# Antibody variants against an Anaerobranca DUF370 protein

On the DUF370 domain-containing protein from Anaerobranca, the binder covers a helical surface of lysines, asparagines and hydrophobic side chains, along with neighbouring strands and a charged loop. Every structure and binding effect described here is computed rather than measured.

Target: MVLHLGNLVIISSKKLIGIFDYNLFKKNGKEELYNFINYSKKKIIKVDEEAKIKSLIVTDNEIYLSPIATTTLKKRIEKNIY

Starting antibody Fv: VH: EVKLEESGGGLVQPGGSMKLSCVASGITFSENEMSWVRQSPEKGLEWVAEITTKSKGYATHYAASVKGRFTISRDDSKSSVYLQMNNLRPEDTGIYYCTTVVYDDDDEEYWGQGTSLTVSS VL: DIVLTQSPASLAVSLGQRATISCRASESVQWYVFKFLNWFQQRPGQPPKLLIYAGKDLASGVPARFSGSGSGTDFSLNIHPMEEDDTAMYFCQQDVRKPQTFGGGTKLEIK

The two are predicted to dock like this:
Amino acid sequence: MVLHLGNLVIISSKKLIGIFDYNLFKKNGKEELYNFINYSKKKIIKVDEEAKIKSLIVTDNEIYLSPIATTTLKKRIEKNIY
Amino acid sequence: EVKLEESGGGLVQPGGSMKLSCVASGITFSENEMSWVRQSPEKGLEWVAEITTKSKGYATHYAASVKGRFTISRDDSKSSVYLQMNNLRPEDTGIYYCTTVVYDDDDEEYWGQGTSLTVSS
Amino acid sequence: DIVLTQSPASLAVSLGQRATISCRASESVQWYVFKFLNWFQQRPGQPPKLLIYAGKDLASGVPARFSGSGSGTDFSLNIHPMEEDDTAMYFCQQDVRKPQTFGGGTKLEIK
Repeated sequence: MVLHLGNLVIISSKKLIGIFDYNLFKKNGKEELYNFINYSKKKIIKVDEEAKIKSLIVTDNEIYLSPIATTTLKKRIEKNIY
Repeated sequence: EVKLEESGGGLVQPGGSMKLSCVASGITFSENEMSWVRQSPEKGLEWVAEITTKSKGYATHYAASVKGRFTISRDDSKSSVYLQMNNLRPEDTGIYYCTTVVYDDDDEEYWGQGTSLTVSS
Repeated sequence: DIVLTQSPASLAVSLGQRATISCRASESVQWYVFKFLNWFQQRPGQPPKLLIYAGKDLASGVPARFSGSGSGTDFSLNIHPMEEDDTAMYFCQQDVRKPQTFGGGTKLEIK
């Protein structure tokens, strides 16, 4: 099972830990974003350098910064999980 | 549409006090952090103070130049933010804007028209 | 505090040509891929208006003739083509570290 994150980037949905709305994360403050990323010790991957970030996708070893809205990503997961 | 309207500015002597108000409409006020920014010819744009939301405990932060003299507060039921300014100095002269950032698909930052404060003998 | 130095202080550009304004930060305003550098336009008698956030992202309703670029400590605002309504002051601003700070401004005029 795979999840498409935009710009032809895909991940195994089995490695997925969580999906977070980037705008809500920013609303909680840049300090919380800094602390989350710093303490995660994960590789940071911007999915599309030219597109605005809409979501953070956390896996075992990476954080993906995706231009795809969390609502869309959640629908993609639902279609892939049976 | 989002609208921020400041009021309460004027002429005051050094050592005096003034309270600025800002009324917001077109946003869910209680969910937005509010700030004051001032502008003068000599110092340009300077951030002055901020106040967070209820969920963050209404925490406040101040620029070093105003800490201990200025107090930011808010009343969510009136969609209003305030700046109480005490022991005013000529250096506090400027246009005071209330501001807020809305995080959405495109970040938006809203500024009021400003209210003028003059601190002069 | 992070100091933002804008150049030039004043710039005159012919209609339809390119205007370029620079902003240099005393410390990096970029953290990982995140750029905490914004650009504001202030027309005479008006409050500042957000143009660019996150180094290059257009704010709502801002035309594509505005663009932002740069990384780390060095950022630029481009306006192409220059239009008459673009006569204004332009400010960069950082919000990577408190207190947020602004550049000294660049006055842009039609030549």

H: and L: mark the binder's heavy and light chains, and residues without a prefix belong to the target. Numbering is sequential along each chain.

## Phenylalanine in place of H:Glu33, tyrosine in place of L:Trp31, glycine in place of L:Ala59

L:Trp31, in CDR-L1, rests on Leu33, Tyr34, Ile37 and Asn38, while the other two residues have no steady target contact. The mutations leave the predicted hold far tighter than at the start, and this variant becomes the running best.

H:Phe33 covers Lys27, Asn28 and Gly29. L:Tyr31 hydrogen-bonds to Asn38 and the Tyr34 backbone, and H:Lys56 trades its backbone hydrogen bonds for a salt bridge with Glu32. The added aromatic packing plausibly helps, though no mutation is tested alone.

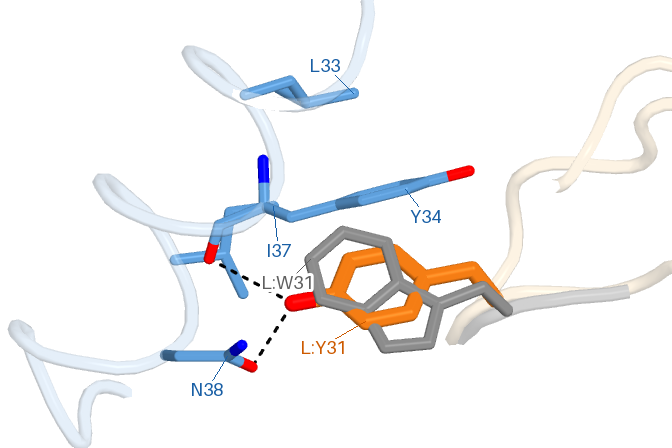
Tyrosine (new, orange) in place of L:Trp31 (old, gray), with target Leu33, Tyr34, Ile37 and Asn38 (blue). Here and below, any dashes link polar atoms that lie close in one sampled model; the text follows the consensus of the predictions, so the two can differ.

## Tyrosine in place of H:Glu109, lysine in place of L:Tyr32

L:Tyr32 lies against Ile37 and Ile44, and H:Glu109, in CDR-H3, has no steady target partner. With these mutations, the modelled complex seems more tightly bound, and both carry forward.

L:Lys32 only grazes Ile37 and H:Tyr109 stays off the target, so the contacts do not explain the gain.

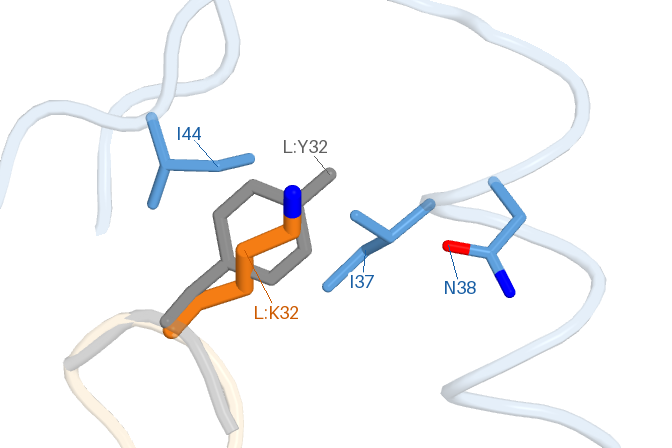
Lysine in place of L:Tyr32, with Ile37, Asn38 and Ile44.

## Tyrosine in place of L:Lys98, isoleucine in place of L:Gln100

In CDR-L3, L:Lys98 brushes the target's Glu31 and L:Gln100 makes no lasting contact. Predicted binding increases, making this variant the running best.

Neither new side chain engages the target. Elsewhere, H:Lys56 settles against Asn28 and L:Lys56 nears the like-charged Lys46, which leaves the cause unclear.

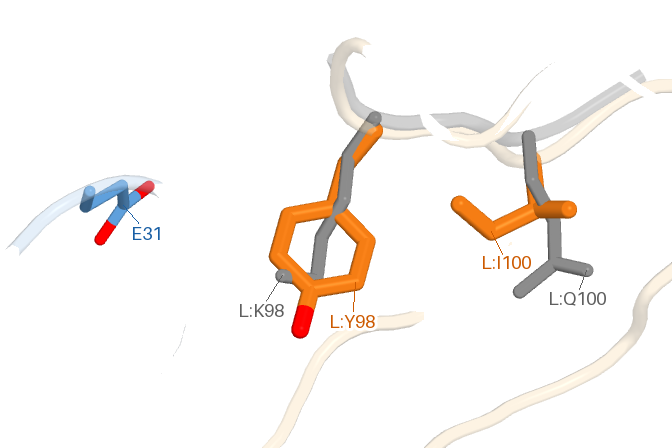
Tyrosine in place of L:Lys98 and isoleucine in place of L:Gln100, with target Glu31.

## Serine in place of L:Lys56, threonine in place of L:Asp57

In CDR-L2, L:Lys56 hydrogen-bonds to the Glu49 backbone, touches Glu50 and sits near Lys46, while L:Asp57 meets Lys52. The predicted outcome is little change in affinity, so the running best stands.

L:Ser56 loses the lysine's contacts, L:Thr57 still meets Lys52, and H:Asp105 gains a backbone hydrogen bond to Lys52. That bond and reduced charge repulsion may offset the losses.

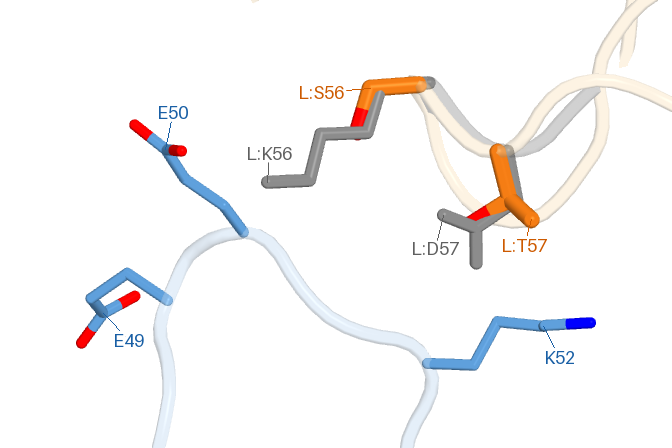
Serine in place of L:Lys56 and threonine in place of L:Asp57, with Glu49, Glu50 and Lys52.

## Tryptophan in place of H:Tyr103, aspartate in place of L:Val33

Consider H:Tyr103, which lies across Asn23, Lys26 and Lys27, and L:Val33, which touches Lys46. Replacing them greatly hurts predicted binding, and the variant is dropped.

No reliable binding geometry emerges. The larger indole may not fit against the helix, or aspartate may be costly to bury.

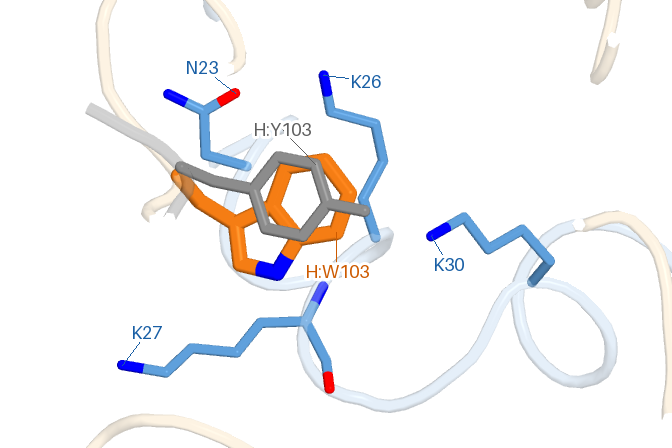
Tryptophan in place of H:Tyr103, with Asn23, Lys26, Lys27 and Lys30.

## Tyrosine in place of H:Phe33, serine in place of L:Lys56, phenylalanine in place of L:Val96

H:Phe33 covers Asn28 and Gly29, L:Lys56 reaches Glu49 and Glu50, and the L:Val96 backbone hydrogen-bonds to Tyr34. The mutations leave the predicted hold far looser than in the running best, which stays.

H:Tyr33 only skims its patch and L:Ser56 disengages. L:Phe96 touches Tyr34, but both it and L:Tyr31 lose their hydrogen bonds to that residue. Since the serine is tolerated in an earlier variant, the aromatic replacements are the likelier causes.

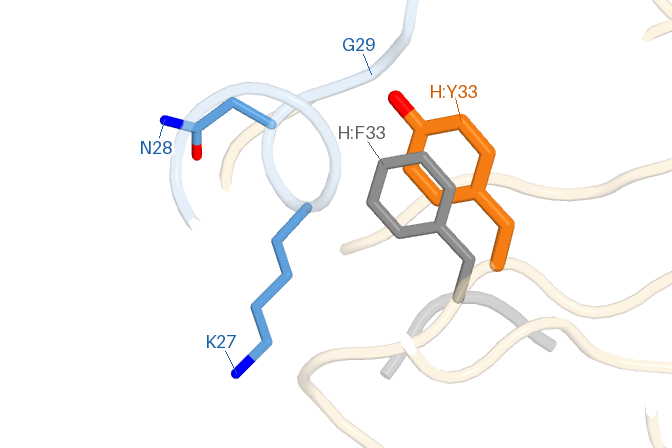
Tyrosine in place of H:Phe33, with Lys27, Asn28 and Gly29.

## Serine in place of H:Asp106, glutamine in place of H:Asp107, glutamate in place of L:Asp57

In CDR-H3, H:Asp106 forms a salt bridge with Lys52 and H:Asp107 another with Lys26. L:Asp57 also touches Lys52. With these mutations, the modelled complex seems far more loosely bound, and none is kept.

The binder's placement becomes uncertain. Removing two negative charges that face lysines is the probable cause.

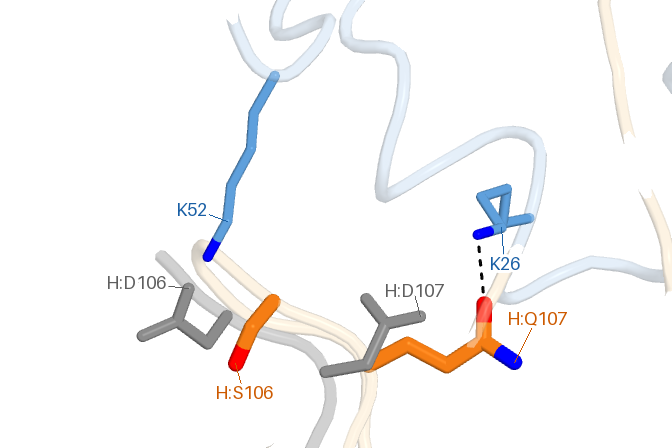
Serine in place of H:Asp106 and glutamine in place of H:Asp107, with Lys26 and Lys52.

## Serine in place of H:Glu31, isoleucine in place of L:Tyr53

H:Glu31, in CDR-H1, forms a salt bridge with Lys27, and the framework residue L:Tyr53 leans on Lys52. Predicted binding decreases, and the variant is set aside.

Neither replacement keeps a steady contact, probably because both are too short to reach their lysines. Either loss could account for the result.

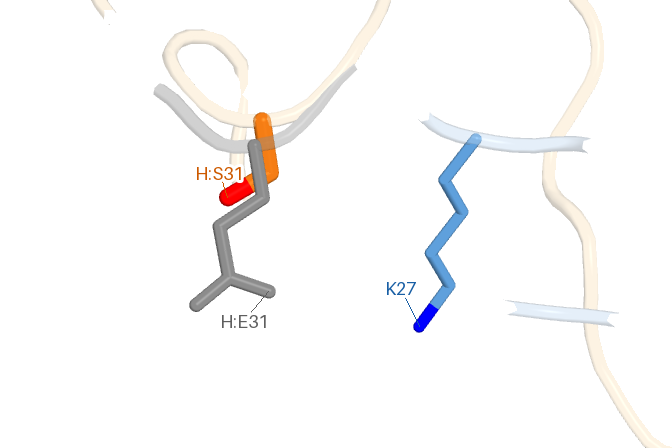
Serine in place of H:Glu31, with Lys27.

## Phenylalanine in place of L:Tyr31, lysine in place of L:Arg97

L:Tyr31 sits against Tyr34, Ile37 and Asn38, hydrogen-bonding to Asn38 and the Tyr34 backbone. L:Arg97 has no steady target contact. The prediction is roughly unchanged affinity, and the running best remains.

L:Phe31 keeps the packing without the hydrogen bonds, L:Lys97 stays unengaged, and L:Phe34 loses Ile37. The ring appears to matter more than its hydroxyl.

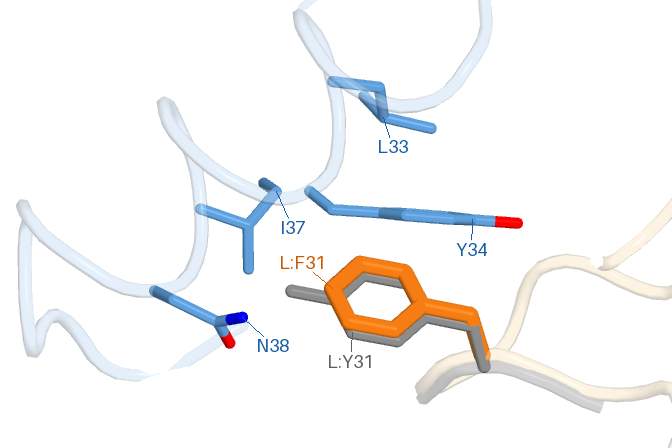
Phenylalanine in place of L:Tyr31, with Leu33, Tyr34, Ile37 and Asn38.

## Tryptophan in place of H:Tyr103, leucine in place of L:Phe36

Take H:Tyr103, on Asn23, Lys26 and Lys27, together with L:Phe36, on Lys30 and Tyr34. Mutating them badly hurts predicted binding, and neither change is kept.

The new contacts cannot be modelled with confidence. Both variants carrying H:Trp103 fare this way, which points to its bulk, although neither isolates it.

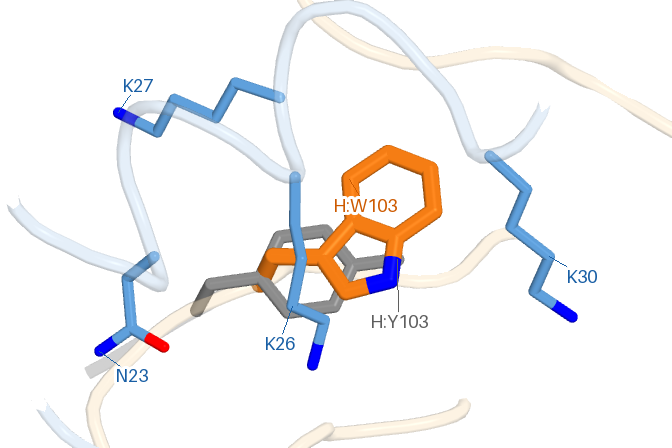
Tryptophan in place of H:Tyr103, with Asn23, Lys26, Lys27 and Lys30.

## Glutamate in place of L:Tyr31, arginine in place of L:Tyr98

L:Tyr31 spans Tyr34, Ile37 and Asn38, whereas L:Tyr98 is off the target. The mutations leave the predicted hold far looser, and the running best is unchanged.

L:Arg98 gains a salt bridge with the target's Glu31, but L:Glu31 touches only Tyr34. L:Phe36 and L:Val96 lose Tyr34, and L:Phe34 loses Ile53. A carboxylate probably suits this largely hydrophobic patch poorly and unsettles its neighbours.

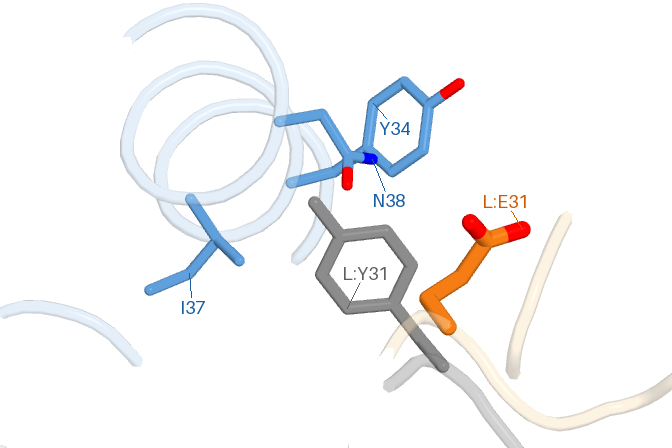
Glutamate in place of L:Tyr31, with Tyr34, Ile37 and Asn38.

## Phenylalanine in place of both H:Tyr103 and L:Tyr31

H:Tyr103 covers Asn23, Lys26 and Lys27, and L:Tyr31 covers Tyr34, Ile37 and Asn38. With both hydroxyls removed, the modelled complex seems about as tightly bound, so the running best stays.

Both rings keep their packing partners, although the L:Tyr31 hydrogen bonds disappear and L:Phe34 again loses Ile37. This suggests that a six-membered aromatic ring suffices at both sites.

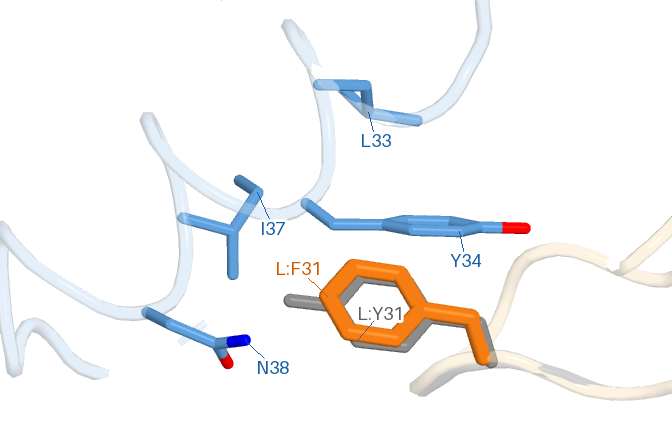
Phenylalanine in place of L:Tyr31, with Leu33, Tyr34, Ile37 and Asn38.

## Isoleucine in place of L:Tyr31, histidine in place of L:Phe36

Both original rings touch Tyr34, with L:Tyr31 extending to Ile37 and Asn38, and L:Phe36 to Lys30. Predicted binding decreases sharply, and the variant is discarded.

L:Ile31 retains only Tyr34, while L:His36 keeps both partners and hydrogen-bonds to Tyr34. The salt bridge from L:Asp95 to Lys30 disappears, as do the L:Val96 bond to Tyr34 and the H:Phe33 contact with Asn28. Branched isoleucine may cover the helix poorly, or polar histidine may disturb its surroundings.

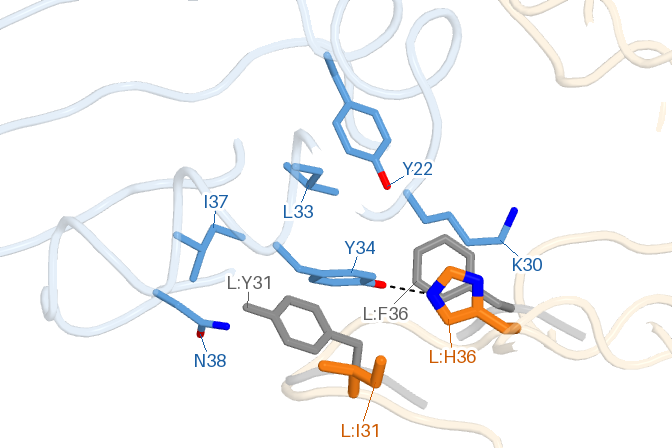
Isoleucine in place of L:Tyr31 and histidine in place of L:Phe36, with Lys30, Tyr34, Ile37 and Asn38.

## Glutamate in place of H:Phe33, tyrosine in place of L:Lys32

These mutations restore starting residues where H:Phe33 covers Asn28 and Gly29 and L:Lys32 touches Ile37. The predicted outcome is a large loss of affinity, so neither carries forward.

L:Tyr32 rests on Ile37 and Ile44 again, but H:Glu33 finds no partner and H:Lys56 loses its bridge to Glu32. This supports a role for the phenylalanine without separating the two mutations.

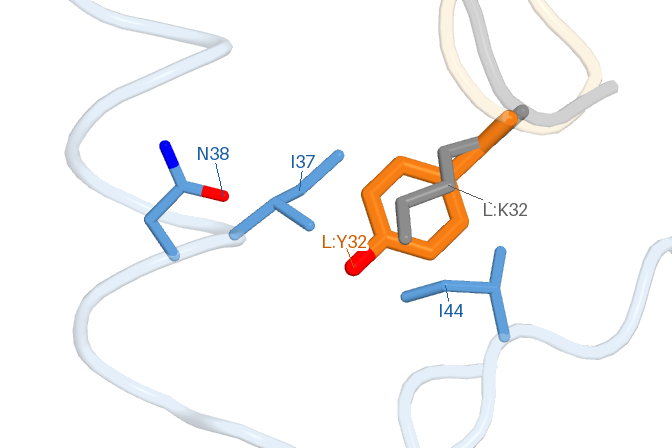
Tyrosine in place of L:Lys32, with Ile37, Asn38 and Ile44.

## Glycine in place of H:Asp107, histidine in place of L:Tyr53, threonine in place of L:Tyr98

Here H:Asp107 pairs with Lys26, L:Tyr53 leans on Lys52, and L:Tyr98 has no steady target contact. Changing all three greatly hurts predicted binding, and the running best stands.

The model gives no dependable arrangement of the complex. Losing the Lys26 salt bridge is a plausible cause, and glycine may also make CDR-H3 more flexible.

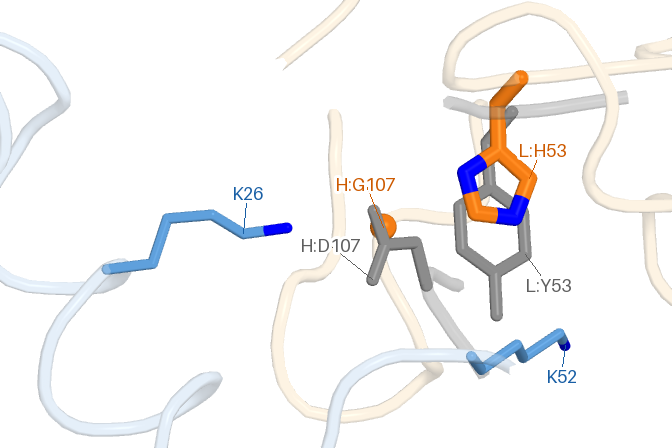
Glycine in place of H:Asp107 and histidine in place of L:Tyr53, with Lys26 and Lys52.

## Tyrosine in place of H:Phe33, glycine in place of H:Asp106, methionine in place of L:Phe36

H:Phe33 covers Asn28 and Gly29, H:Asp106 pairs with Lys52, and L:Phe36 meets Lys30 and Tyr34. The mutations leave the predicted hold far looser than in the running best and are not kept.

H:Tyr33 hydrogen-bonds to the target's Glu31 instead, H:Gly106 only grazes Asn23, and L:Met36 loses Lys30. Neighbouring contacts also rearrange. The lost salt bridge and ring packing probably outweigh the new interactions.

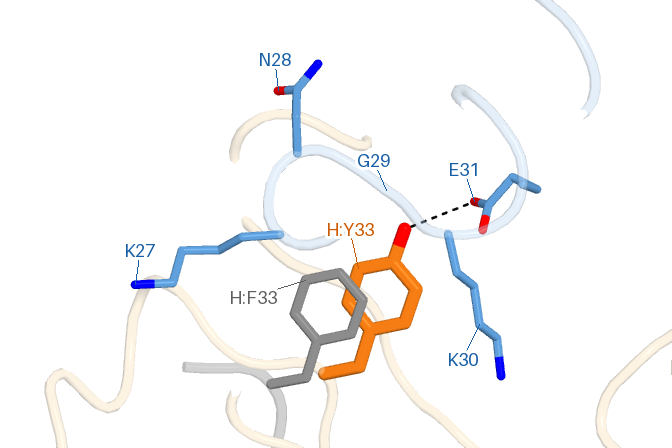
Tyrosine in place of H:Phe33, with target Lys27 through Glu31.

## The resulting design

The best design overall is the third variant, with a confidently modelled interface and far stronger predicted binding than the start. It carries H:Phe33, H:Tyr109, L:Tyr31, L:Lys32, L:Gly59, L:Tyr98 and L:Ile100.

Sequence: VH: EVKLEESGGGLVQPGGSMKLSCVASGITFSENFMSWVRQSPEKGLEWVAEITTKSKGYATHYAASVKGRFTISRDDSKSSVYLQMNNLRPEDTGIYYCTTVVYDDDDEYYWGQGTSLTVSS VL: DIVLTQSPASLAVSLGQRATISCRASESVQYKVFKFLNWFQQRPGQPPKLLIYAGKDLGSGVPARFSGSGSGTDFSLNIHPMEEDDTAMYFCQQDVRYPITFGGGTKLEIK

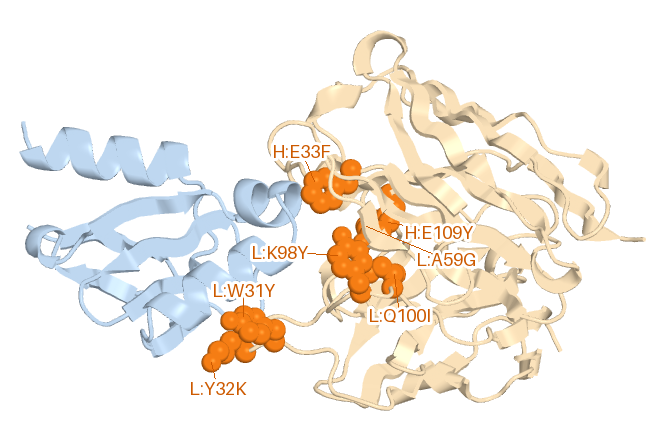
The whole final complex, with the target pale blue, the binder pale orange and side chains that differ from the start as orange spheres.

## What this target wants from a binder

The predictions favor acidic side chains facing the target's lysines: H:Asp106 at Lys52, H:Asp107 at Lys26 and H:Glu31 at Lys27. They also favor aromatic rings, with phenylalanine at H:33 and L:36, tyrosine at L:53, and either at H:103 and L:31. L:Phe34, never varied, fills the hydrophobic patch of Tyr22, Leu33, Ile37, Ile53 and Leu65.

Because the mutations come in groups, each preference is an inference. The predictions argue against neutralizing those acids, placing tryptophan at H:103 or tyrosine at H:33, and removing the ring at L:31. They favor preserving ring packing over trading it for a new hydrogen bond or salt bridge.